Interviewer: The target is a UbiD family decarboxylase from Salibacterium: MRSIEALNDELKKLVLEPKLDKMTLFASLITEYLEEKGLRPIIVGGLSVELYSRGEYSTSDIDFITPGYDIVGELLEKLGFEKIGKNWYHRGLEIAVEIPSNHLEGSQEKVIKFKLENDKHVYVIGAEDIIVHRLESALASFPENPEYSEDYEWARRLFLIHRDRLDIDYMKKQEAWVTRLLDRWTHDKH

The starting design is a 66-residue minibinder: QSYMFPVYKRRMNREALKKGNLPLFEKYAAKILKVDNDPKLDSRESERLYEKIYQEFLIQLEKESQ

In silico complex, binder last:
């Protein structure tokens, strides 16, 4: 098991990395540490969208779904993060972390292990769940015109990028409106 | 906004659509927004309040559907 000192040394190496790489590598160090404690953090929220879109989406926050809120919070504070409201913020890295819940909204079976260089990895919510959630959020915000939502735009973009790998039947078990839209999107090859 | 705010908003919208009660959804969405915007609450406190508000919403939604 790596010490807090060893983790801090690794974090110092990240300061000059490009933002997405810095956040992803940071998340992988946290994941490795937490797995040795029997915890498996899952990346959700904006960083998950950024990972599936390879930098077209931009975020400054890491959202981890994980049990062990106090364990993770203590780790972050020992790594130089300051707790501010719902978030822990690291000034040097310019990374904010939130642990919004210990329960994943979506399917654990759709969670993807993203493999990185040097045998590092992170766990990320399935693209199927991101797309469905963003469509539902678009409908909640714009009931008559969900296509006006940026959530709709990102759902469409992620669908187009990943359509060959998505479990469409799983996605269609949600809302009727979502199902009808996905039928249209699947049929529309343009 | 916290990641859990849109989760609860989606849950409420889904249930409100089943019962045809958009005004009740909008009322309760405003309540969870106040929780999300409260700087004194951490994520665990916020999630407990979101769940309490959601359960109150479900009770009221059922009453208004009769």
């Amino acid at each position: 098991m790596r010490s807090i000192e060893a983790l801090n040394d690794e974090l110092k190496k990240l300061v000059l990395e490009p933002k997405l790489d810095k956040m992803t590598l940071f998340a992988s160090l946290i994941t490795e540490y937490l797995e040795e404690k029997g915890l498996r953090p899952i990346i959700v929220g904006g960083l998950s969208v950024e990972l599936y879109s390879r930098g077209e989406y931009s975020t400054s926050d890491i959202d981890f779904i994980t049990p062990g809120y106090d364990i993770v919070g203590e780790l972050l504070e020992k790594l130089g993060f300051e707790k501010i409201g719902k978030n822990w913020y690291h000034r040097g890295l310019e990374i904010a972390v939130e642990i919004p819940s210990n329960h994943l909204e979506g399917s654990q079976e759709k969670v993807i292990k993203f493999k990185l260089e040097n045998d590092k990895h992170v766990y990320v919510i399935g693209a199927e769940d991101i797309i469905v959630h963003r469509l539902e959020s678009a409908l909640a915000s714009f009931p008559e015109n969900p296509e006006y939502s940026e959530d709709y735009e990102w759902a469409r973009r992620l669908f187009l990028i990943h359509r060959d790998r998505l479990d469409i039947d799983y996605m269609k078990k949600q809302e009727a409106w979502v199902t009808r839209l996905l039928d249209r999107w699947t049929h529309d090859k343009h | 906004q916290s990641y859990m705010f849109p989760v609860y908003k989606r849950r409420m919208n889904r249930e409100a659509l089943k019962k045809g009660n958009l005004p009740l959804f909008e009322k309760y969405a405003a309540k969870i927004l106040k929780v999300d915007n409260d700087p004194k609450l951490d994520s665990r406190e916020s999630e407990r309040l979101y769940e309490k508000i959601y359960q109150e919403f479900l009770i009221q939604l059922e009453k208004e559907s009769q």

Where do they meet?

Designer: The binder's first helix runs from a nonpolar patch around the target's Val44 and Pro100 to a target helix bearing His133, Glu136, Leu139 and Ala140. Binder residues from the second helix into the third meet the target's Asp70, Lys83, Lys86 and Glu98. All structures and outcomes here are computed, not measured.

Interviewer: Does M12L with N13F and L17R improve, impair or maintain binding?

Designer: It likely improves predicted binding, and this mutant becomes the reference, the design we build on and compare against. In the first helix, Asn13 rested against the target's Ala140, while Phe13 covers Leu139 too. Leu17 only grazed the target, whereas Arg17 forms a salt bridge with its Glu175. Position 12 has no steady contact either way. Extra nonpolar burial and charge pairing could both help, but their shares can't be separated.

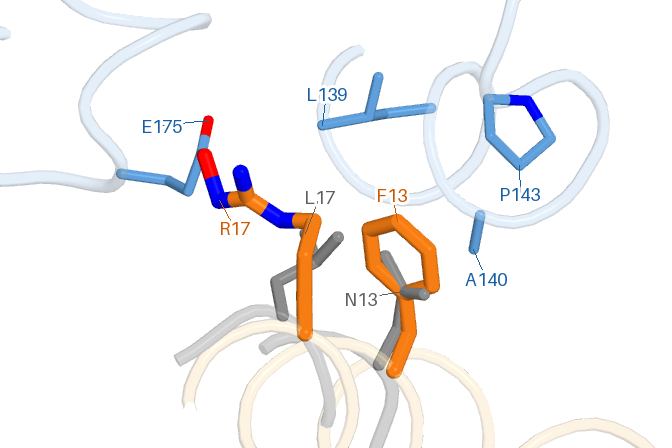
N13F and L17R near Leu139, Ala140 and Glu175, with old side chains gray, new ones orange and target residues blue. Throughout, dashed lines are the polar contacts of just the one model drawn; only those that persist from model to model count as bonds in the text.

Interviewer: Does the V7H, R17H and S46W mutant bind more tightly than the reference?

Designer: No, far less tightly, by prediction. His17 gives up the bridge to target Glu175. In the third helix, Trp46 lies against target Lys86, where serine made a hydrogen bond, and binder Asp36 loses its backbone bond to that lysine. His7 adds a hydrogen bond to target Glu105, but binder Arg11 loses its bridge there. Disrupted polar pairing may be the cost.

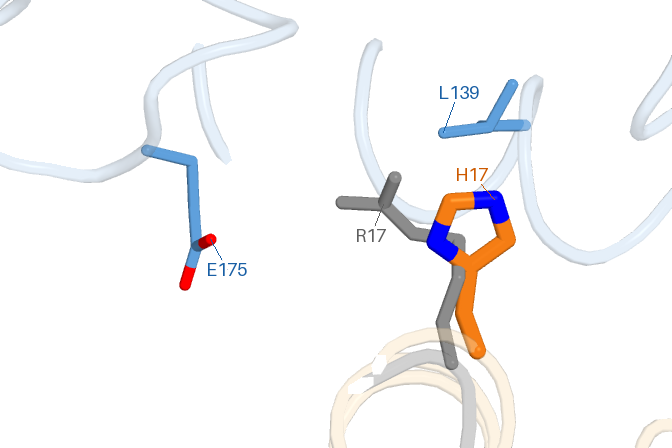
R17H beside the target's Leu139 and Glu175.

Interviewer: Should K9H with L41M be considered a downgrade?

Designer: No, essentially a lateral move in the predictions, so the reference stays. Lys9 brushed target Ser141, and His9 settles against neighbouring Ala140. Loop position 41 skims the target's Gly85 and Lys86 with either side chain.

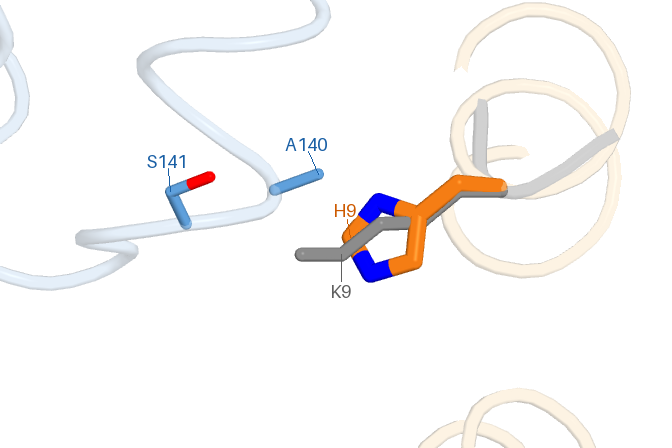
K9H beside the target's Ala140 and Ser141.

Interviewer: What would you expect from R10L, F13L and E47D?

Designer: Expect much weaker binding. Leu10 still touches the target's Glu136 and Ser137, but cannot make arginine's salt bridge and hydrogen bond with them, and no longer reaches His133. Leu13 loses target Leu139, while Asp47 preserves glutamate's contacts with target Ser101. I suspect the loss of Arg10 most, though it isn't isolated.

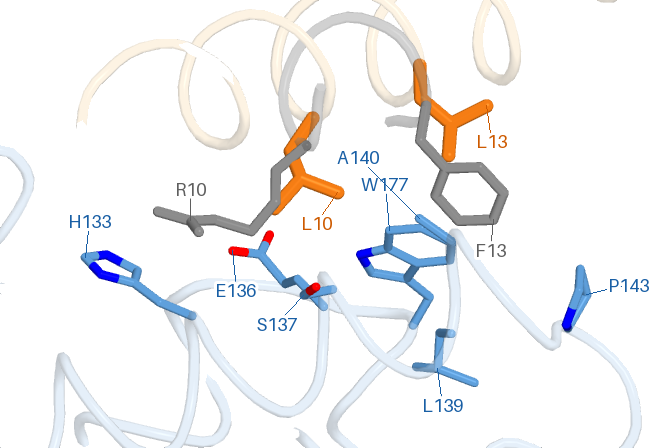
R10L and F13L with the target's His133, Glu136, Ser137 and Leu139.

Interviewer: Is K9N with R14K bad news for binding?

Designer: No, it is predicted to be neither good nor bad, and isn't kept. Lys14 retains arginine's salt bridge to target Glu136, suggesting that either positive side chain serves. Asn9, like the lysine before it, hardly reaches the target.

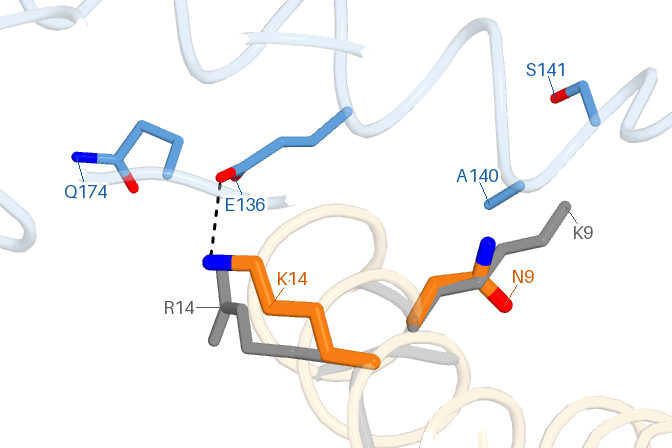
R14K and K9N near the target's Glu136, Ala140 and Ser141.

Interviewer: Is the M4G and P6R mutant a weaker or stronger partner?

Designer: Stronger, as modelled, and it becomes the reference. Gly4 surrenders most of methionine's contact with the target's Pro100 and Ser101. Pro6 only grazed target Ser137; Arg6 bridges to target Asp151, despite the target's positive Arg134 nearby. Elsewhere, binder Asp36 gains a bridge to target Lys86, and binder Arg10 moves its hydrogen bond from Ser137 to His133. Replacing proline and trimming methionine may let the first helix settle differently.

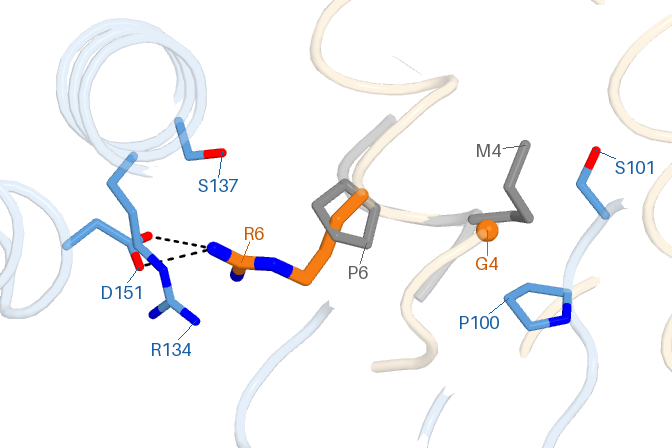
P6R and M4G among the target's Pro100, Ser101, Arg134 and Asp151.

Interviewer: Estimate whether R11K with S46A improves, impairs or maintains binding.

Designer: It likely maintains predicted binding, so the reference stands. Lys11 drops arginine's bridge to target Glu105, and position 46 stays at the fringe of target Lys86. That bridge may be dispensable, or a new backbone hydrogen bond from binder Leu41 to Lys86 may compensate.

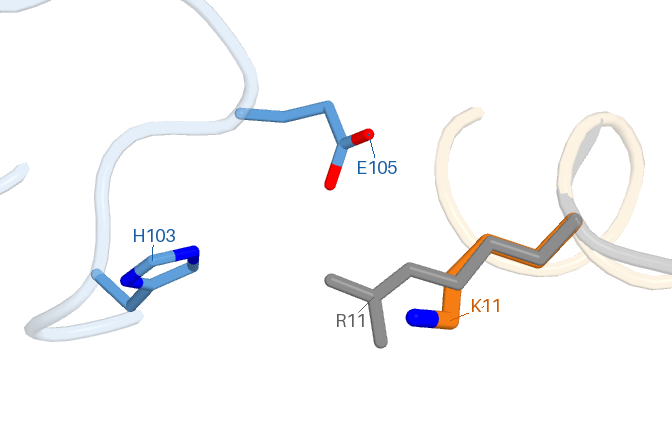
R11K beside the target's His103 and Glu105.

Interviewer: Does the R6E and K40E mutant bind more tightly than the reference?

Designer: No, about as tightly, by prediction, and it isn't kept. Glu6 loses the bridge to target Asp151, but also removes a positive charge from beside target Arg134. Loop position 40 has no steady contact either way. Tolerating this reversal suggests that the Asp151 bridge alone doesn't explain the earlier gain.

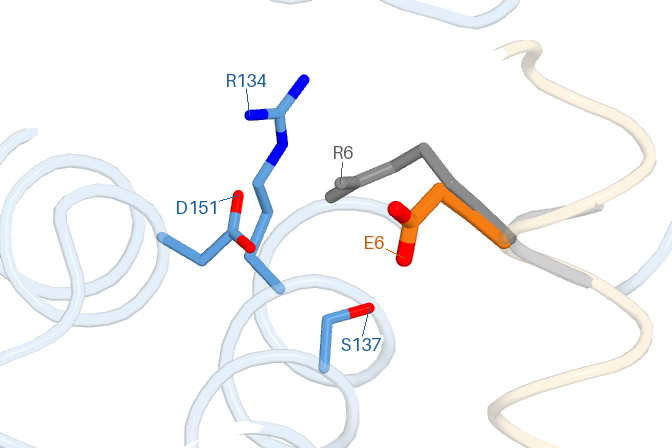
R6E near the target's Arg134, Ser137 and Asp151.

Interviewer: Is R17S with Y50L a downgrade?

Designer: No, the computed result is a sideways step, leaving the reference unchanged. By now Arg17 lies against the target's Leu139 and Trp177, close to its Arg180. Serine gives up that packing along with the likely repulsion, which may balance out. In the third helix, Leu50 loses only tyrosine's glancing touch on target Lys86.

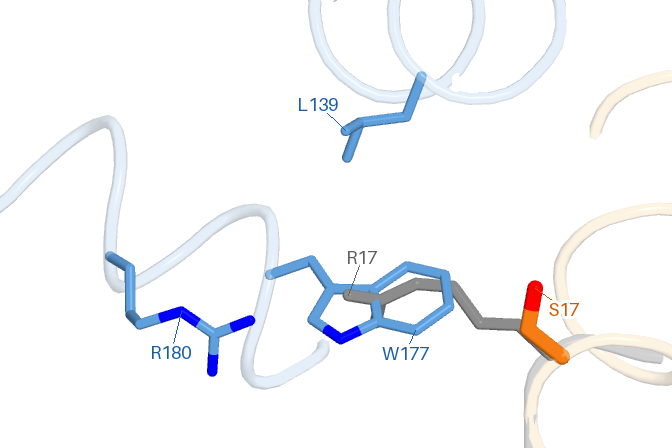
R17S near the target's Leu139, Trp177 and Arg180.

Interviewer: What would you expect if R10S and D42V were applied?

Designer: Expect far weaker binding. In the reference, Arg10 hydrogen-bonds to target His133 and leans on Glu136, while the binder's loop residue Asp42 bridges to target Lys83. The mutant can't be placed reliably on the target, so its contacts are unknown. It plausibly loses two separate anchors at once.

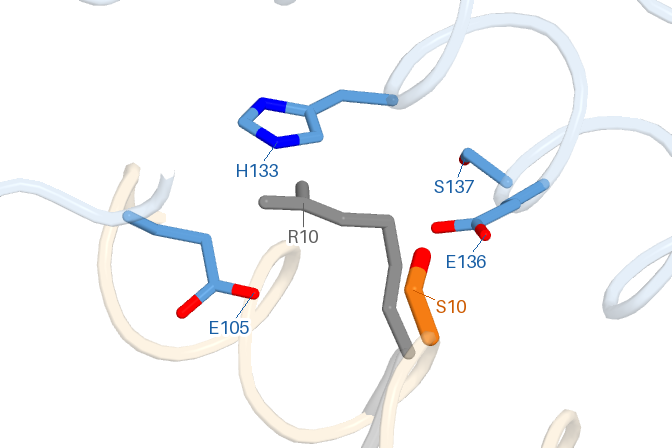
R10S with the target's Glu105, His133, Glu136 and Ser137.

Interviewer: Is S2V with F25L bad news?

Designer: Yes, it's bad news for predicted binding. Near the binder's amino terminus, Val2 rests on target Lys86 as serine did. In the second helix, Leu25 loses phenylalanine's faint contact with target Ala140. Binder Asp36 loses its bridge to Lys86, yet that lysine gains hydrogen bonds, so the contacts don't clearly explain the decline.

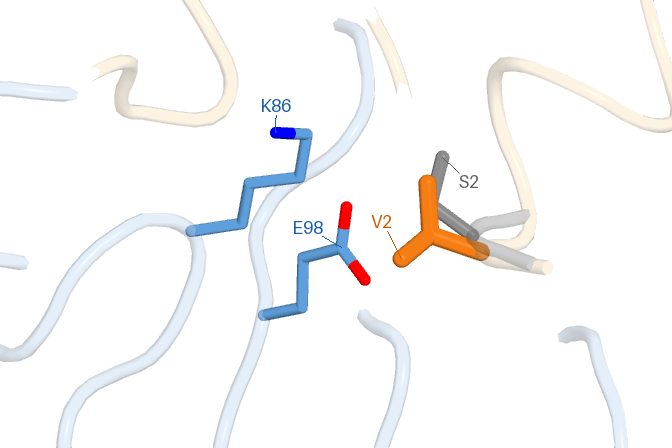
S2V beside the target's Lys86 and Glu98.

Interviewer: Does R17D with D42Q make a weaker or stronger partner?

Designer: Weaker, it appears from the prediction. Neutral Gln42 cannot keep aspartate's salt bridge to target Lys83, and Asp17 loses arginine's packing. Since serine was tolerated at 17, I suspect the broken bridge, although a negative charge near target Glu175 could also hurt.

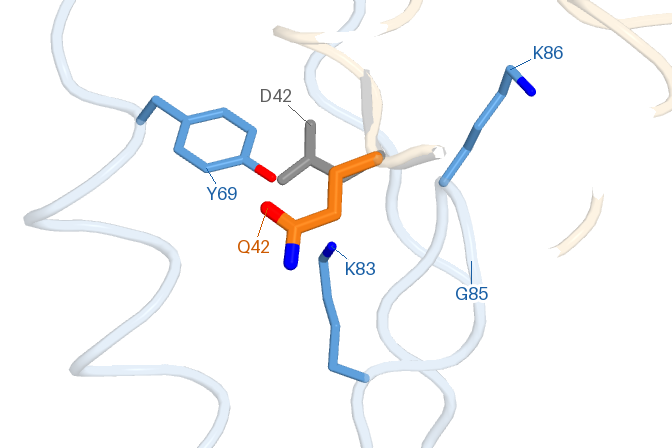
D42Q among the target's Tyr69, Lys83, Gly85 and Lys86.

Interviewer: Would F13M with D36I improve, impair or maintain binding?

Designer: It likely impairs predicted binding. Met13 still covers the target's Leu139 and Ala140, and adds Pro143. In the second helix, Ile36 loses both the salt bridge and the backbone hydrogen bond that aspartate made with target Lys86. That seems the likelier cause, though flexible methionine may also be a poor substitute for a rigid ring.

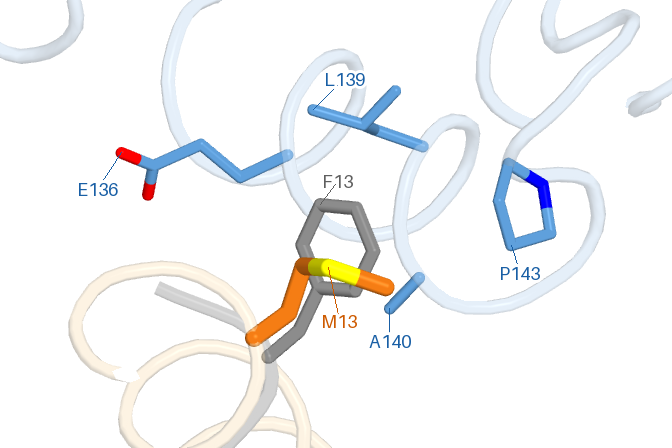
F13M near the target's Leu139, Ala140 and Pro143.

Interviewer: Does the R6K and S46A mutant bind more tightly?

Designer: No, about as tightly, as modelled, so it isn't adopted. Lys6 keeps the charge but has no steady contact, again suggesting that the bridge to target Asp151 is optional. Ala46 nestles against target Lys86, which serine only brushed, while binder Ser43 loses its hydrogen bonds to the target's Lys86 and Glu98.

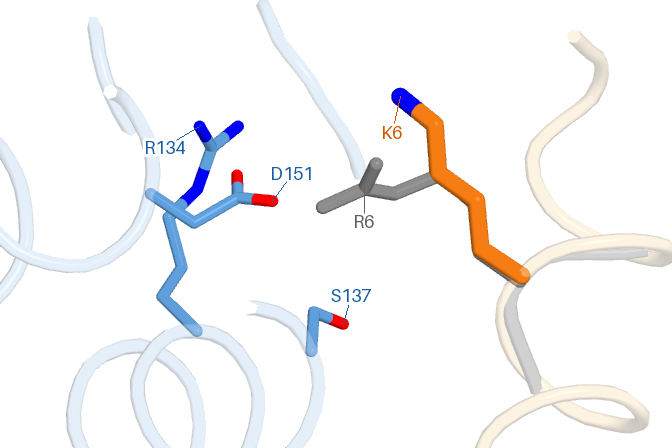
R6K near the target's Arg134, Ser137 and Asp151.

Interviewer: Should R10A with F13L count as a downgrade?

Designer: Yes, a predicted downgrade. Ala10 loses arginine's hold on target His133 and scarcely reaches Glu136. Leu13 keeps both of phenylalanine's partners here, which points toward position 10, although binder Asp36 also loses its bridge to target Lys86.

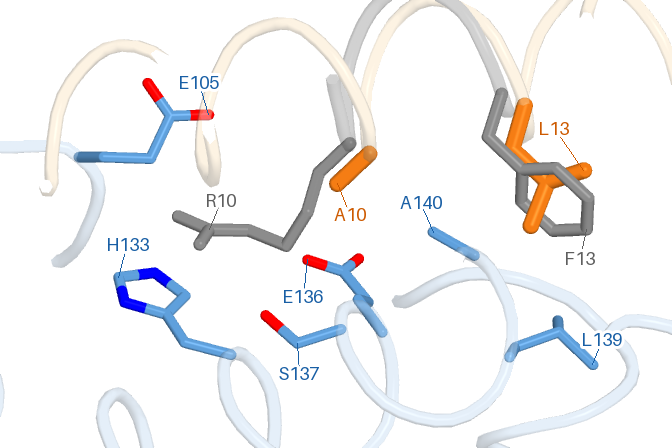
F13L and R10A with the target's His133, Glu136, Leu139 and Ala140.

Interviewer: Which design comes out best?

Designer: The one carrying M4G, P6R, M12L, N13F and L17R, predicted to bind far better than the start, with a confidently modelled interface: QSYGFRVYKRRLFREARKKGNLPLFEKYAAKILKVDNDPKLDSRESERLYEKIYQEFLIQLEKESQ

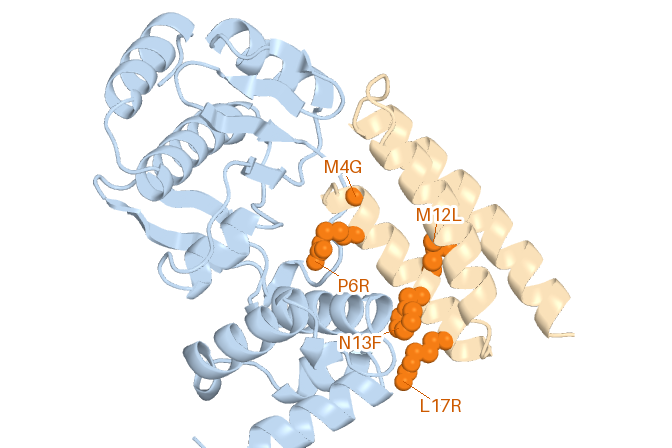
The whole final complex, with the target pale blue, the binder pale orange and side chains that differ from the start as orange spheres.

Interviewer: What does this target want from a binder?

Designer: The predictions favor arginine at 10, long and polar enough to engage the target's His133 and Glu136, and phenylalanine at 13 over its nonpolar Leu139 and Ala140. They also favor aspartates at 36 and 42, facing the target's Lys86 and Lys83, and accept either arginine or lysine at 14. Gly4 and Arg6 are favored as a pair over methionine and proline. These are inferences, because the mutations always come in groups. The binder's Tyr3, Ser43 and Arg44 also sit in the interface but are never varied.

Positions 6, 9 and 11 tolerate some change, as does 17 with serine. Keep 46 small, be wary of histidine or aspartate at 17 and of S2V with F25L, and above all avoid shortening Arg10 or neutralizing the aspartates that meet the target's lysines.